# Fitting a nanobody to a bacterial beta helix

A tyrosine on a beta strand, with acidic and small polar residues around it, marks this binding site. The target is a right-handed beta helix domain-containing protein from Erysipelotrichales, possibly just one domain of it.

Target sequence: MRVIKNQTFDEERALYGSNQVEIVGCQFDGDADGESACKECSNLIVNDCYFNLRYPFWHNHTLSIKESTLTENCRAALWYSSDITIDNTSMLGIKALRECHHVKINDCTIQSPEFGWSVDDIEMN

Starting nanobody: QVQLQESGGGLVQAGGSLRLSCAASGNILSYPGMGWYRQAPGKEREFVAGITLFGRTDYADSVKGRFTISRDNAKNTVYLQMNSLKPEDTAVYYCAVGRLSRFRDLGVINYWGQGTQVTVSS

Folding the sequences together gives this model.
């Protein structure tokens, strides 16, 4: 598994199509308006990362997010995705989690208007 | 924008205790890492303790076992309980917040408080 540590990304579709990657201590923020970070990923592990750009994690399959922040600027995070586990993470953008399957959420802070539309098989603790 | 207000510093005898508080205002949910650094005269600012929004803690080796960090998310306040104080703990203590839980990395700290003096006499 490839590990990416302590990097900052602001380009569109940062890490597009990654498979079996762990990202640690990374920031998705900057002037380039890097929408759609981590699009089309599989077997992605996200630990202690900061997301401040819109549309992260579209079309993900087998995704683990822990100890991370999706700010209010992360509009429409986690669409069209499956086998998702989210632990100890804040999700503050509108429309988080849509058209998803098999979702487990533990110990998260969620302030997301229109959260969880069309989500199948969701467990929240 | 986040503003940080420290309190609780002062003069104490060696072996004594103090409790520092740091009240945060503003958009704190986007800054999951909160903690304390300290700076003695003539020295670089050094990490003391950190805590995430979700309760995970980290401590500098020099304070481990003596200091305890905690936070009250409803009040946006972090506390540092300092027990068994030593003259070497004398410093200005700064509250800090950051976007990442790498509390030991000054490069991820986004906001600092003004600092509160702690003086430990022998």
């Amino acid at each position: 598994m490839r590990v990416i540590k302590n990097q900052t990304f602001d380009e569109e579709r940062a890490l597009y199509g990654s498979n079996q990657v762990e990202i640690v201590g990374c920031q998705f923020d900057g002037d380039a308006d890097g929408e759609s970070a981590c699009k089309e990923c599989s077997n992605l592990i996200v630990n202690d990362c900061y997301f401040n750009l819109r549309y992260p994690f579209w079309h993900n399959h087998t995704l683990s997010i822990k100890e991370s922040t999706l700010t209010e600027n992360c509009r429409a995070a986690l669409w069209y995705s499956s086998d998702i586990t989210i632990d100890n993470t804040s999700m503050l953008g509108i429309k988080a989690l849509r058209e998803c399957h098999h979702v487990k959420i533990n110990d998260c802070t969620i302030q997301s208007p229109e959260f969880g539309w069309s989500v199948d098989d969701i467990e929240m603790n | 924008q986040v503003q940080l207000q420290e309190s609780g510093g002062g003069l104490v005898q060696a072996g004594g205790s103090l409790r520092l508080s740091c009240a945060a205002s503003g958009n704190i949910l986007s800054y999951p890492g909160m903690g304390w650094y300290r700076q003695a005269p003539g020295k670089e600012r050094e990490f003391v303790a950190g805590i995430t929004l979700f309760g995970r803690t980290d401590y500098a080796d020099s304070v481990k076992g003596r200091f305890t960090i905690s936070r009250d998310n409803a009040k946006n306040t972090v506390y540092l309980q300092m027990n068994s104080l030593k003259p070497e703990d004398t410093a200005v203590y700064y509250c800090a917040v950051g976007r990442l839980s790498r509390f030991r990395d000054l490069g991820v700290i986004n906001y600092w408080g003004q600092g509160t003096q702690v003086t430990v006499s022998s």

Every structure and binding outcome here comes from prediction, and none from experiment. Residues are numbered sequentially along each chain, without an antibody scheme, and belong to the nanobody unless marked as the target's.

At the start, CDR3 residues R99 to R102 lie against that tyrosine, target Y50, and the surface around target N6, Q27 and D48. CDR1 reaches target L92, while CDR2 meets target E67, N88 and T89. Each variant is compared with the parent sequence, meaning the best design so far.

## 1. S101K

S101 in CDR3 hydrogen-bonds to target D48 through both backbone and side chain. Is S101K predicted to gain affinity?

No, predicted affinity falls sharply, and no reliable pose emerges. Although lysine complements aspartate in charge, it may be too long for a spot that suits a small hydroxyl.

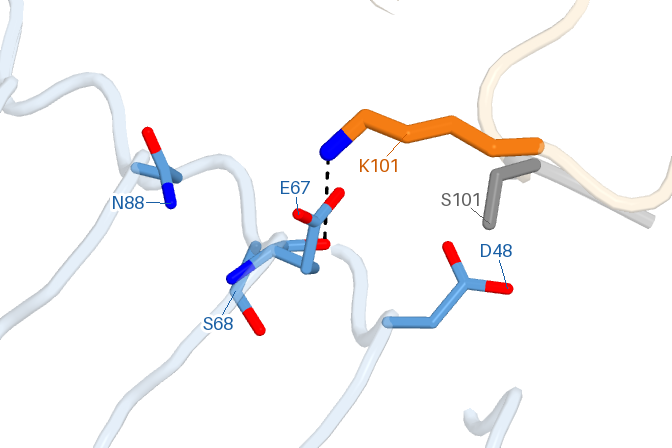
S101K near target D48 and E67, with the old side chain gray, the new one orange and target residues blue. In every panel, a dashed line is a polar contact in that particular model; the text counts only contacts that most of the models share.

## 2. L29G + R99S

L29 in CDR1 rests against target L92. R99 hydrogen-bonds to target Q27, forms a salt bridge with target D29 and lies against target Y50. Is predicted binding gained or reduced with L29G + R99S?

It is greatly reduced, and the nanobody cannot be placed with confidence. Shortening both side chains probably removes too much contact surface, though their effects cannot be separated.

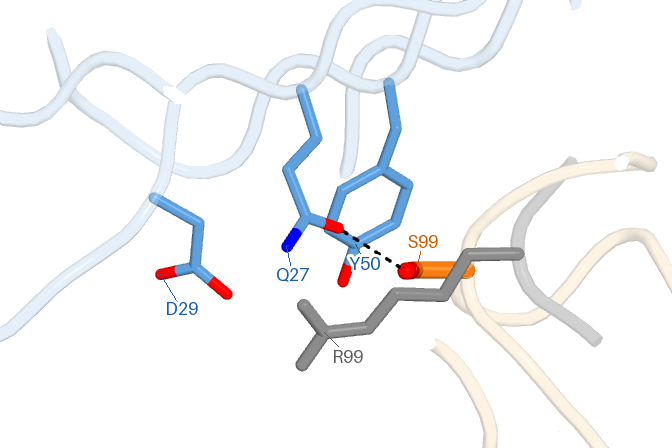
R99S beside target Q27, D29 and Y50.

## 3. L100I

L100 in CDR3 nestles against target G25, Q27, D48 and C49. Does L100I leave modelled binding unchanged?

No, it goes up, and this variant becomes the parent sequence. Isoleucine touches the same residues, while S101 loses its side-chain bond to target D48. The contacts do not explain the gain.

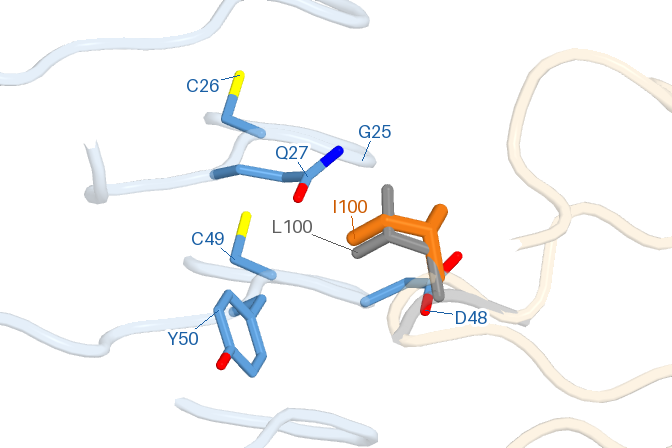
L100I among target G25, Q27, D48 and C49.

## 4. S30R

S30 in CDR1 only grazes target Y50, T69, T71, E72 and L92. How would S30R change the interaction?

It is predicted to weaken it. Arginine hydrogen-bonds to target Y50 and N52, lies against target T71 and E72, and forms a salt bridge with the latter. However, binder N27 loses its hydrogen bond to that glutamate, a cost that may outweigh the additions.

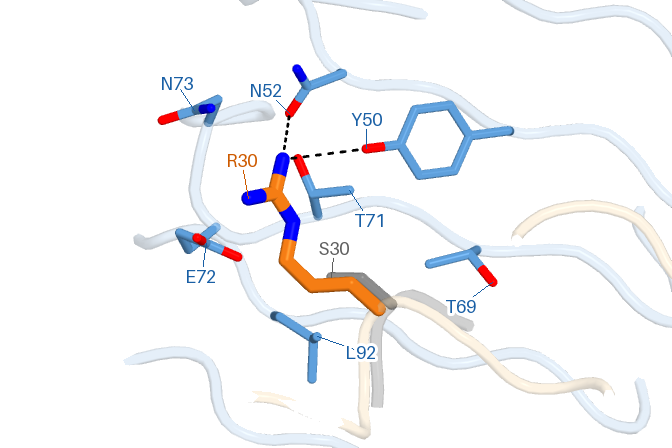
S30R with target Y50, N52, T71 and E72.

## 5. L29S

L29 makes a hydrophobic contact with target L92. Is computed binding diminished in the L29S variant?

Yes, it is diminished. Serine scarcely reaches target L92, which suggests that this position needs a larger, nonpolar side chain.

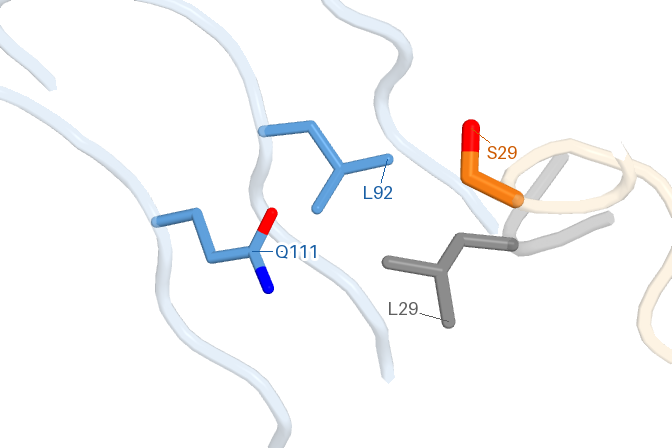
L29S near target L92 and Q111.

## 6. L29M + R99L

In the parent sequence, L29 meets target L92, and R99 pairs with target D29 while leaning on target Y50. Is L29M + R99L a predicted upgrade for binding?

No, it is a large downgrade. The pose shifts, with M29 only brushing target T69 and L92, and L99 settling against target G25, C26 and D48 to Y50. The salt bridge disappears, and I100 loses target G25 and Q27, perhaps displaced by its new neighbour.

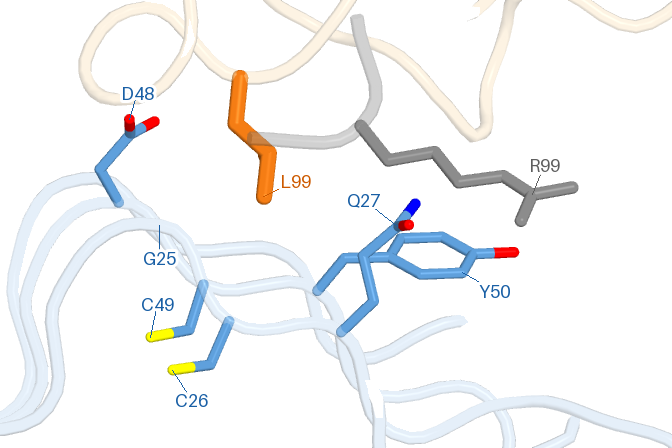
R99L near target G25, D48 and Y50, with the old binder overlaid on the new pose.

## 7. S30N + F54I

S30 makes only glancing contacts, while F54 in CDR2 covers target N88 and T89. Is S30N + F54I expected to raise affinity?

No, predicted affinity drops steeply. N30 meets target T71 and hydrogen-bonds to target E72, while I54 keeps target N88 but trades target T89 for D107. A flat ring may suit this surface better, although neither edit is tested alone.

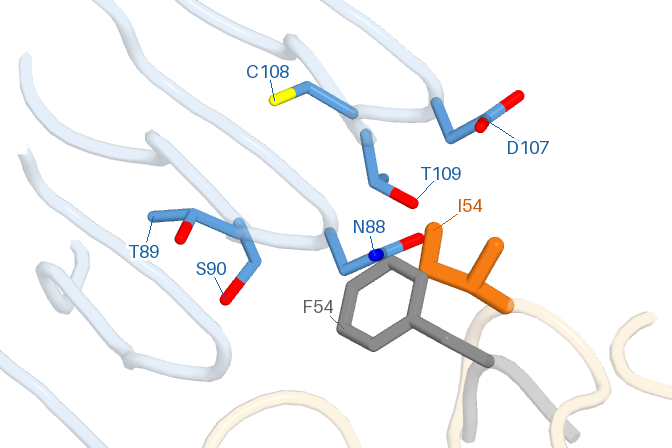
F54I beside target N88, T89 and D107.

## 8. R99Q

R99 offers its charge to target D29 and its flank to target Y50. Does modelled binding rise or fall with R99Q?

It falls a long way. Glutamine stays against target Y50 and hydrogen-bonds to it, but the salt bridge is gone. A shorter side chain ending in an amide seems a poor substitute here.

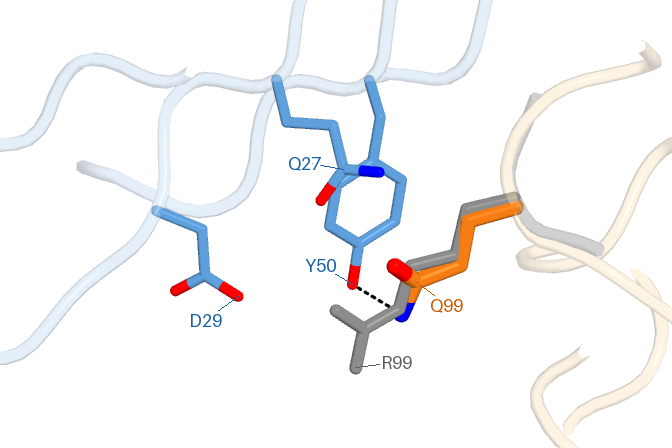
R99Q with target Q27, D29 and Y50.

## 9. G33I + I100L

G33 in CDR1 has no stable target contact, and I100 sits against target G25, Q27, D48 and C49. Does G33I + I100L leave predicted binding as it is?

No, it improves, and both edits carry forward. I33 makes no stable contact either, and L100 touches target G25, Q27 and C49. Hydrogen bonds appear from the S30 backbone to target Y50, from R99 to target Q27 and from S101 to target D48.

Because L100 is restored, only G33I separates this variant from the lower-ranked starting design. It probably helps indirectly, by shaping the loops.

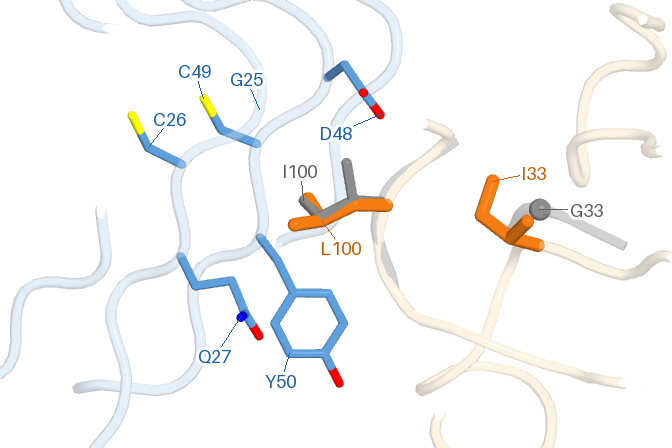
G33I + I100L, with target G25, Q27, C49 and Y50.

## 10. S30R + L53N

S30 now bonds to target Y50 through its backbone, and L53 in CDR2 skims target S90. What would S30R + L53N do to the interaction?

It is predicted to strengthen it, giving a new parent sequence. N53 still only skims target S90, and R30 makes the same contacts with target Y50, N52, T71 and E72 as in variant 4. R99 gives up target D29 and presses against target Q27, while L100 gains target Y50.

This time binder N27 keeps its bond to target E72. That may explain the different result, but N53, I33 and L100 could all contribute.

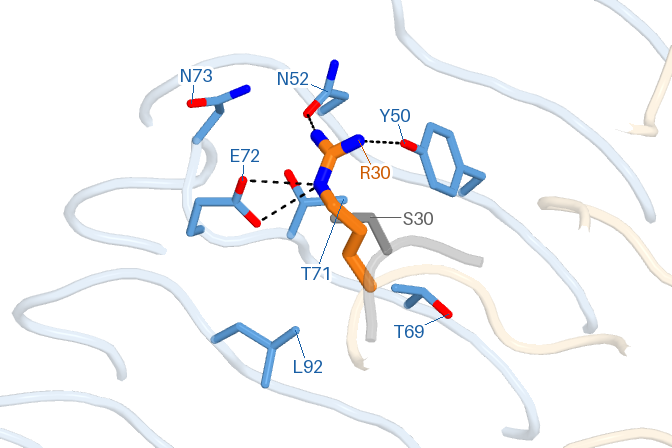
S30R among target Y50, N52, T71 and E72.

## 11. R30S + I33F

R30 spans target Y50, N52, T71 and E72, whereas I33 has no lasting target contact. Is predicted binding diminished with R30S + I33F?

Yes, severely. Serine retains only faint contacts, and F33 finds no steady partner. Losing the arginine's network is a plausible cause, though the bulky ring could also disturb the loops.

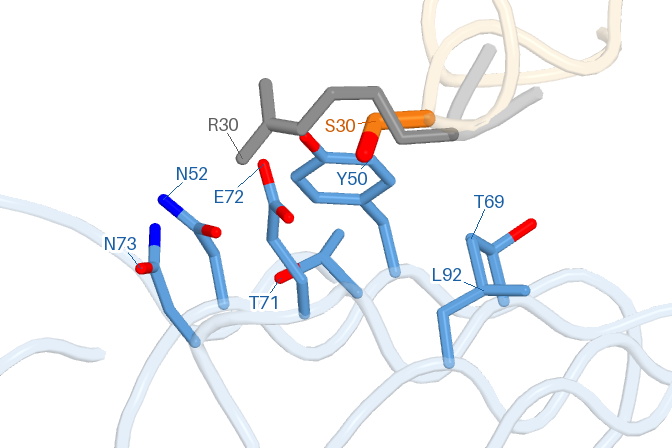
R30S near target Y50, N52 and E72.

## 12. P32L + F54W

P32 in CDR1 lightly touches target T69, and F54 lies on target N88 and T89. Is P32L + F54W an upgrade in computed binding?

No, it is a sideways move and is not kept. L32 makes only marginal contacts. W54 adds target E67 and C108 and a hydrogen bond to the backbone of target N88, so a larger ring appears to fit.

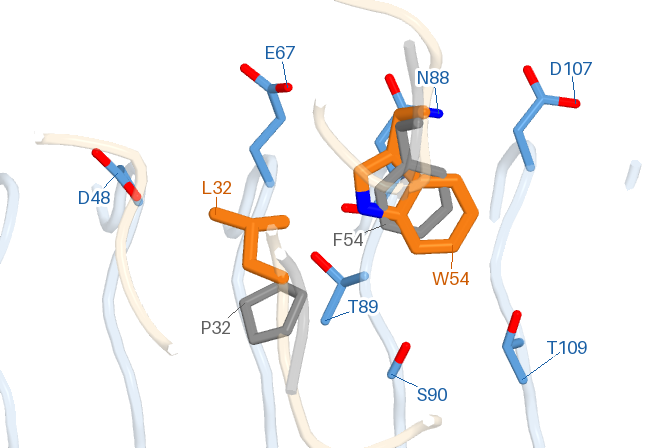
P32L + F54W with target D48, E67, N88 and T89.

## 13. R99H

R99 now lies against target Q27 and Y50 and hydrogen-bonds to the former. Does R99H bring a predicted gain in affinity?

No, it brings a large loss. Histidine hydrogen-bonds to both residues and stays against target Y50, but L100 loses its contact with that tyrosine. A short, rigid ring may interfere with packing next door.

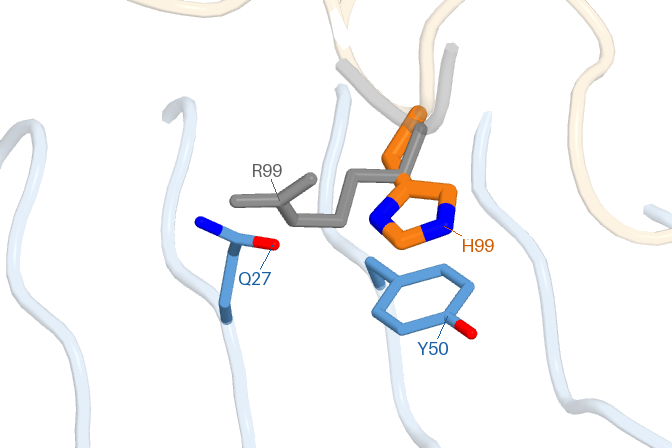
R99H beside target Q27 and Y50.

## 14. R99M

The same arginine, with its hydrogen bond to target Q27 and contact with target Y50, becomes methionine. Is predicted binding gained or reduced with R99M?

Neither: it is about the same, and the parent sequence stays. Methionine keeps only the contact with target Y50. In this background, a long, flexible, unbranched chain seems to matter more than charge.

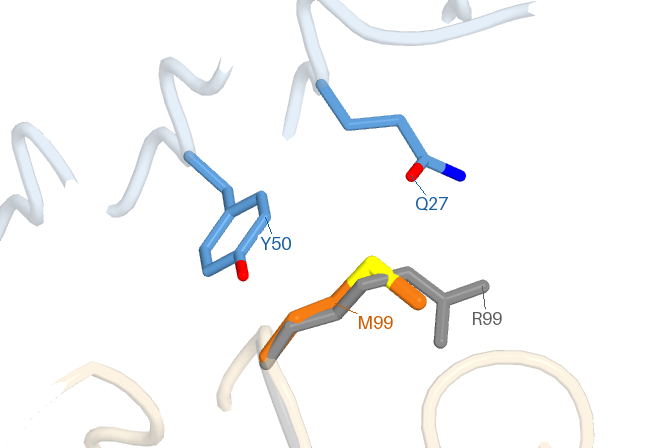
R99M beside target Q27 and Y50.

## 15. P32N + I33M

P32 just reaches target T69, and I33 has no steady partner on the target. Does P32N + I33M leave modelled binding unchanged?

Yes, essentially, and neither edit is kept. N32 hydrogen-bonds to the backbone of target E67, while M33 makes no stable contact. Losses elsewhere, including L29 against target L92, may offset the new bond.

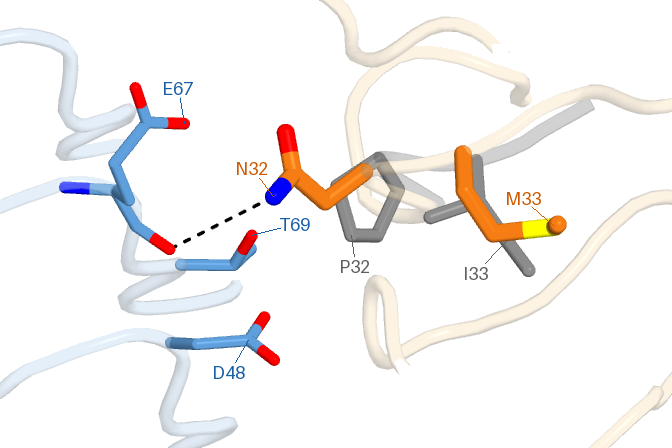
P32N + I33M, with target D48, E67 and T69.

## 16. R56K + R99L

R56 in CDR2 forms a salt bridge with target E67, and R99 engages target Q27 and Y50. How would R56K + R99L alter the interaction?

It is expected to weaken it greatly. K56 preserves the bridge, but L99 keeps only target Y50, L100 loses that tyrosine, and L29 loses target L92. Branched leucine is a suspect, as in variant 6, though neither variant isolates it.

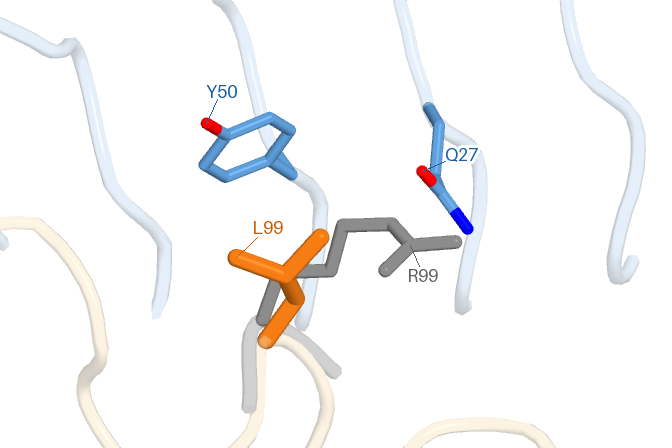
R99L near target Q27 and Y50.

## 17. R99Y + L100G

R99 contacts target Q27 and Y50, while L100 covers target G25, C49 and Y50. Is computed binding diminished in the R99Y + L100G variant?

Yes, by a wide margin. Y99 rests on target Y50, but glycine hardly reaches the surface, and CDR1 loses contacts with target Y50, E72 and L92. Both the missing leucine and the stiff ring may be responsible.

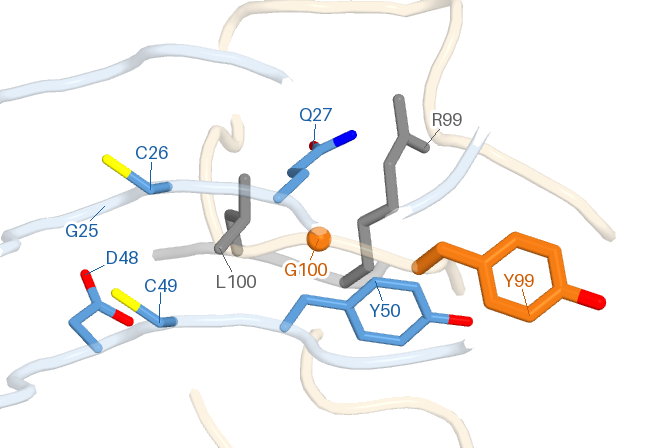
R99Y + L100G among target G25, Q27, C49 and Y50.

## 18. P32Q + R104P

P32 grazes target T69, and R104 in CDR3 has no stable target contact. Is P32Q + R104P a predicted binding upgrade over the parent sequence?

No, it is a major downgrade. Neither new residue engages the target steadily, yet the pose moves. N27 loses its bond to target E72, L29 leaves target L92, and R102 loses its bond to the backbone of target G25. Removing one proline and adding another probably reshapes the loops.

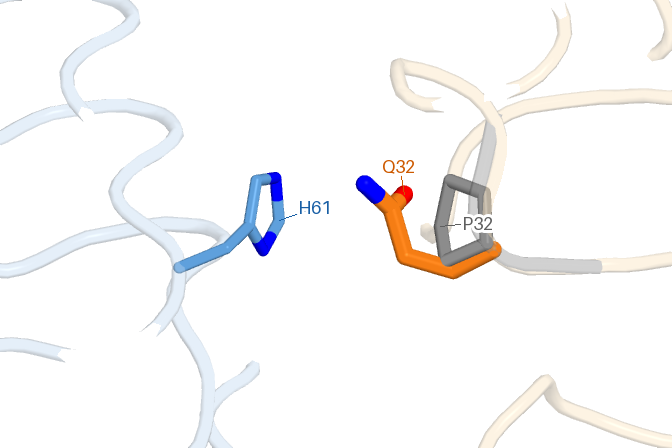
P32Q and target H61, with the old binder overlaid on the new pose.

## What this target wants from a binder

The best design is variant 10, which carries S30R + G33I + L53N. It is predicted to bind far better than the starting nanobody, with a confidently modelled interface.

Final sequence: QVQLQESGGGLVQAGGSLRLSCAASGNILRYPIMGWYRQAPGKEREFVAGITNFGRTDYADSVKGRFTISRDNAKNTVYLQMNSLKPEDTAVYYCAVGRLSRFRDLGVINYWGQGTQVTVSS

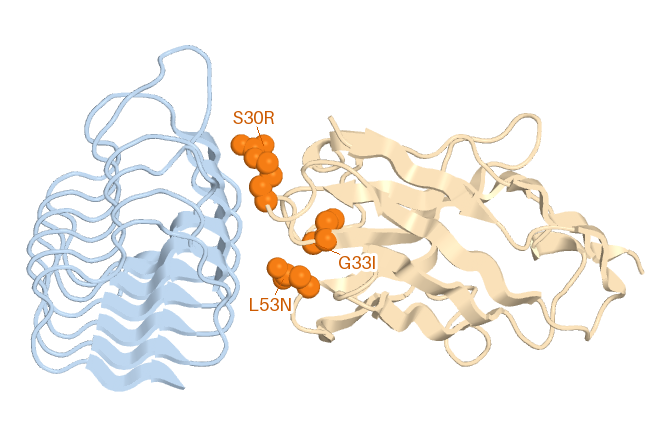
The final complex, with the target pale blue, the binder pale orange and side chains that differ from the start as orange spheres.

In CDR3, the predictions favor a long, unbranched arginine or methionine at 99 against target Y50, and leucine or isoleucine at 100 over target G25 and C49. A small serine at 101 suits target D48. R102, never varied, bonds to target N6 and the backbone of target G25.

In CDR1, they favor leucine at 29 against target L92, T109 and Q111, and isoleucine at 33, apparently as indirect support. Arginine at 30 suits the patch around target Y50 and E72 in a setting where N27 keeps its own bond to that glutamate. In CDR2, they favor an aromatic ring at 54 over target N88 and T89, with a positive charge retained at 56 facing target E67.

The predictions argue against small residues at 29, lysine at 101, and glutamine or histidine at 99. Combinations that strip the side chain from 100, put leucine at 99 or introduce proline at 104 also fare badly. Extra hydrogen bonds alone are a poor guide, since several variants add them and still lose predicted affinity.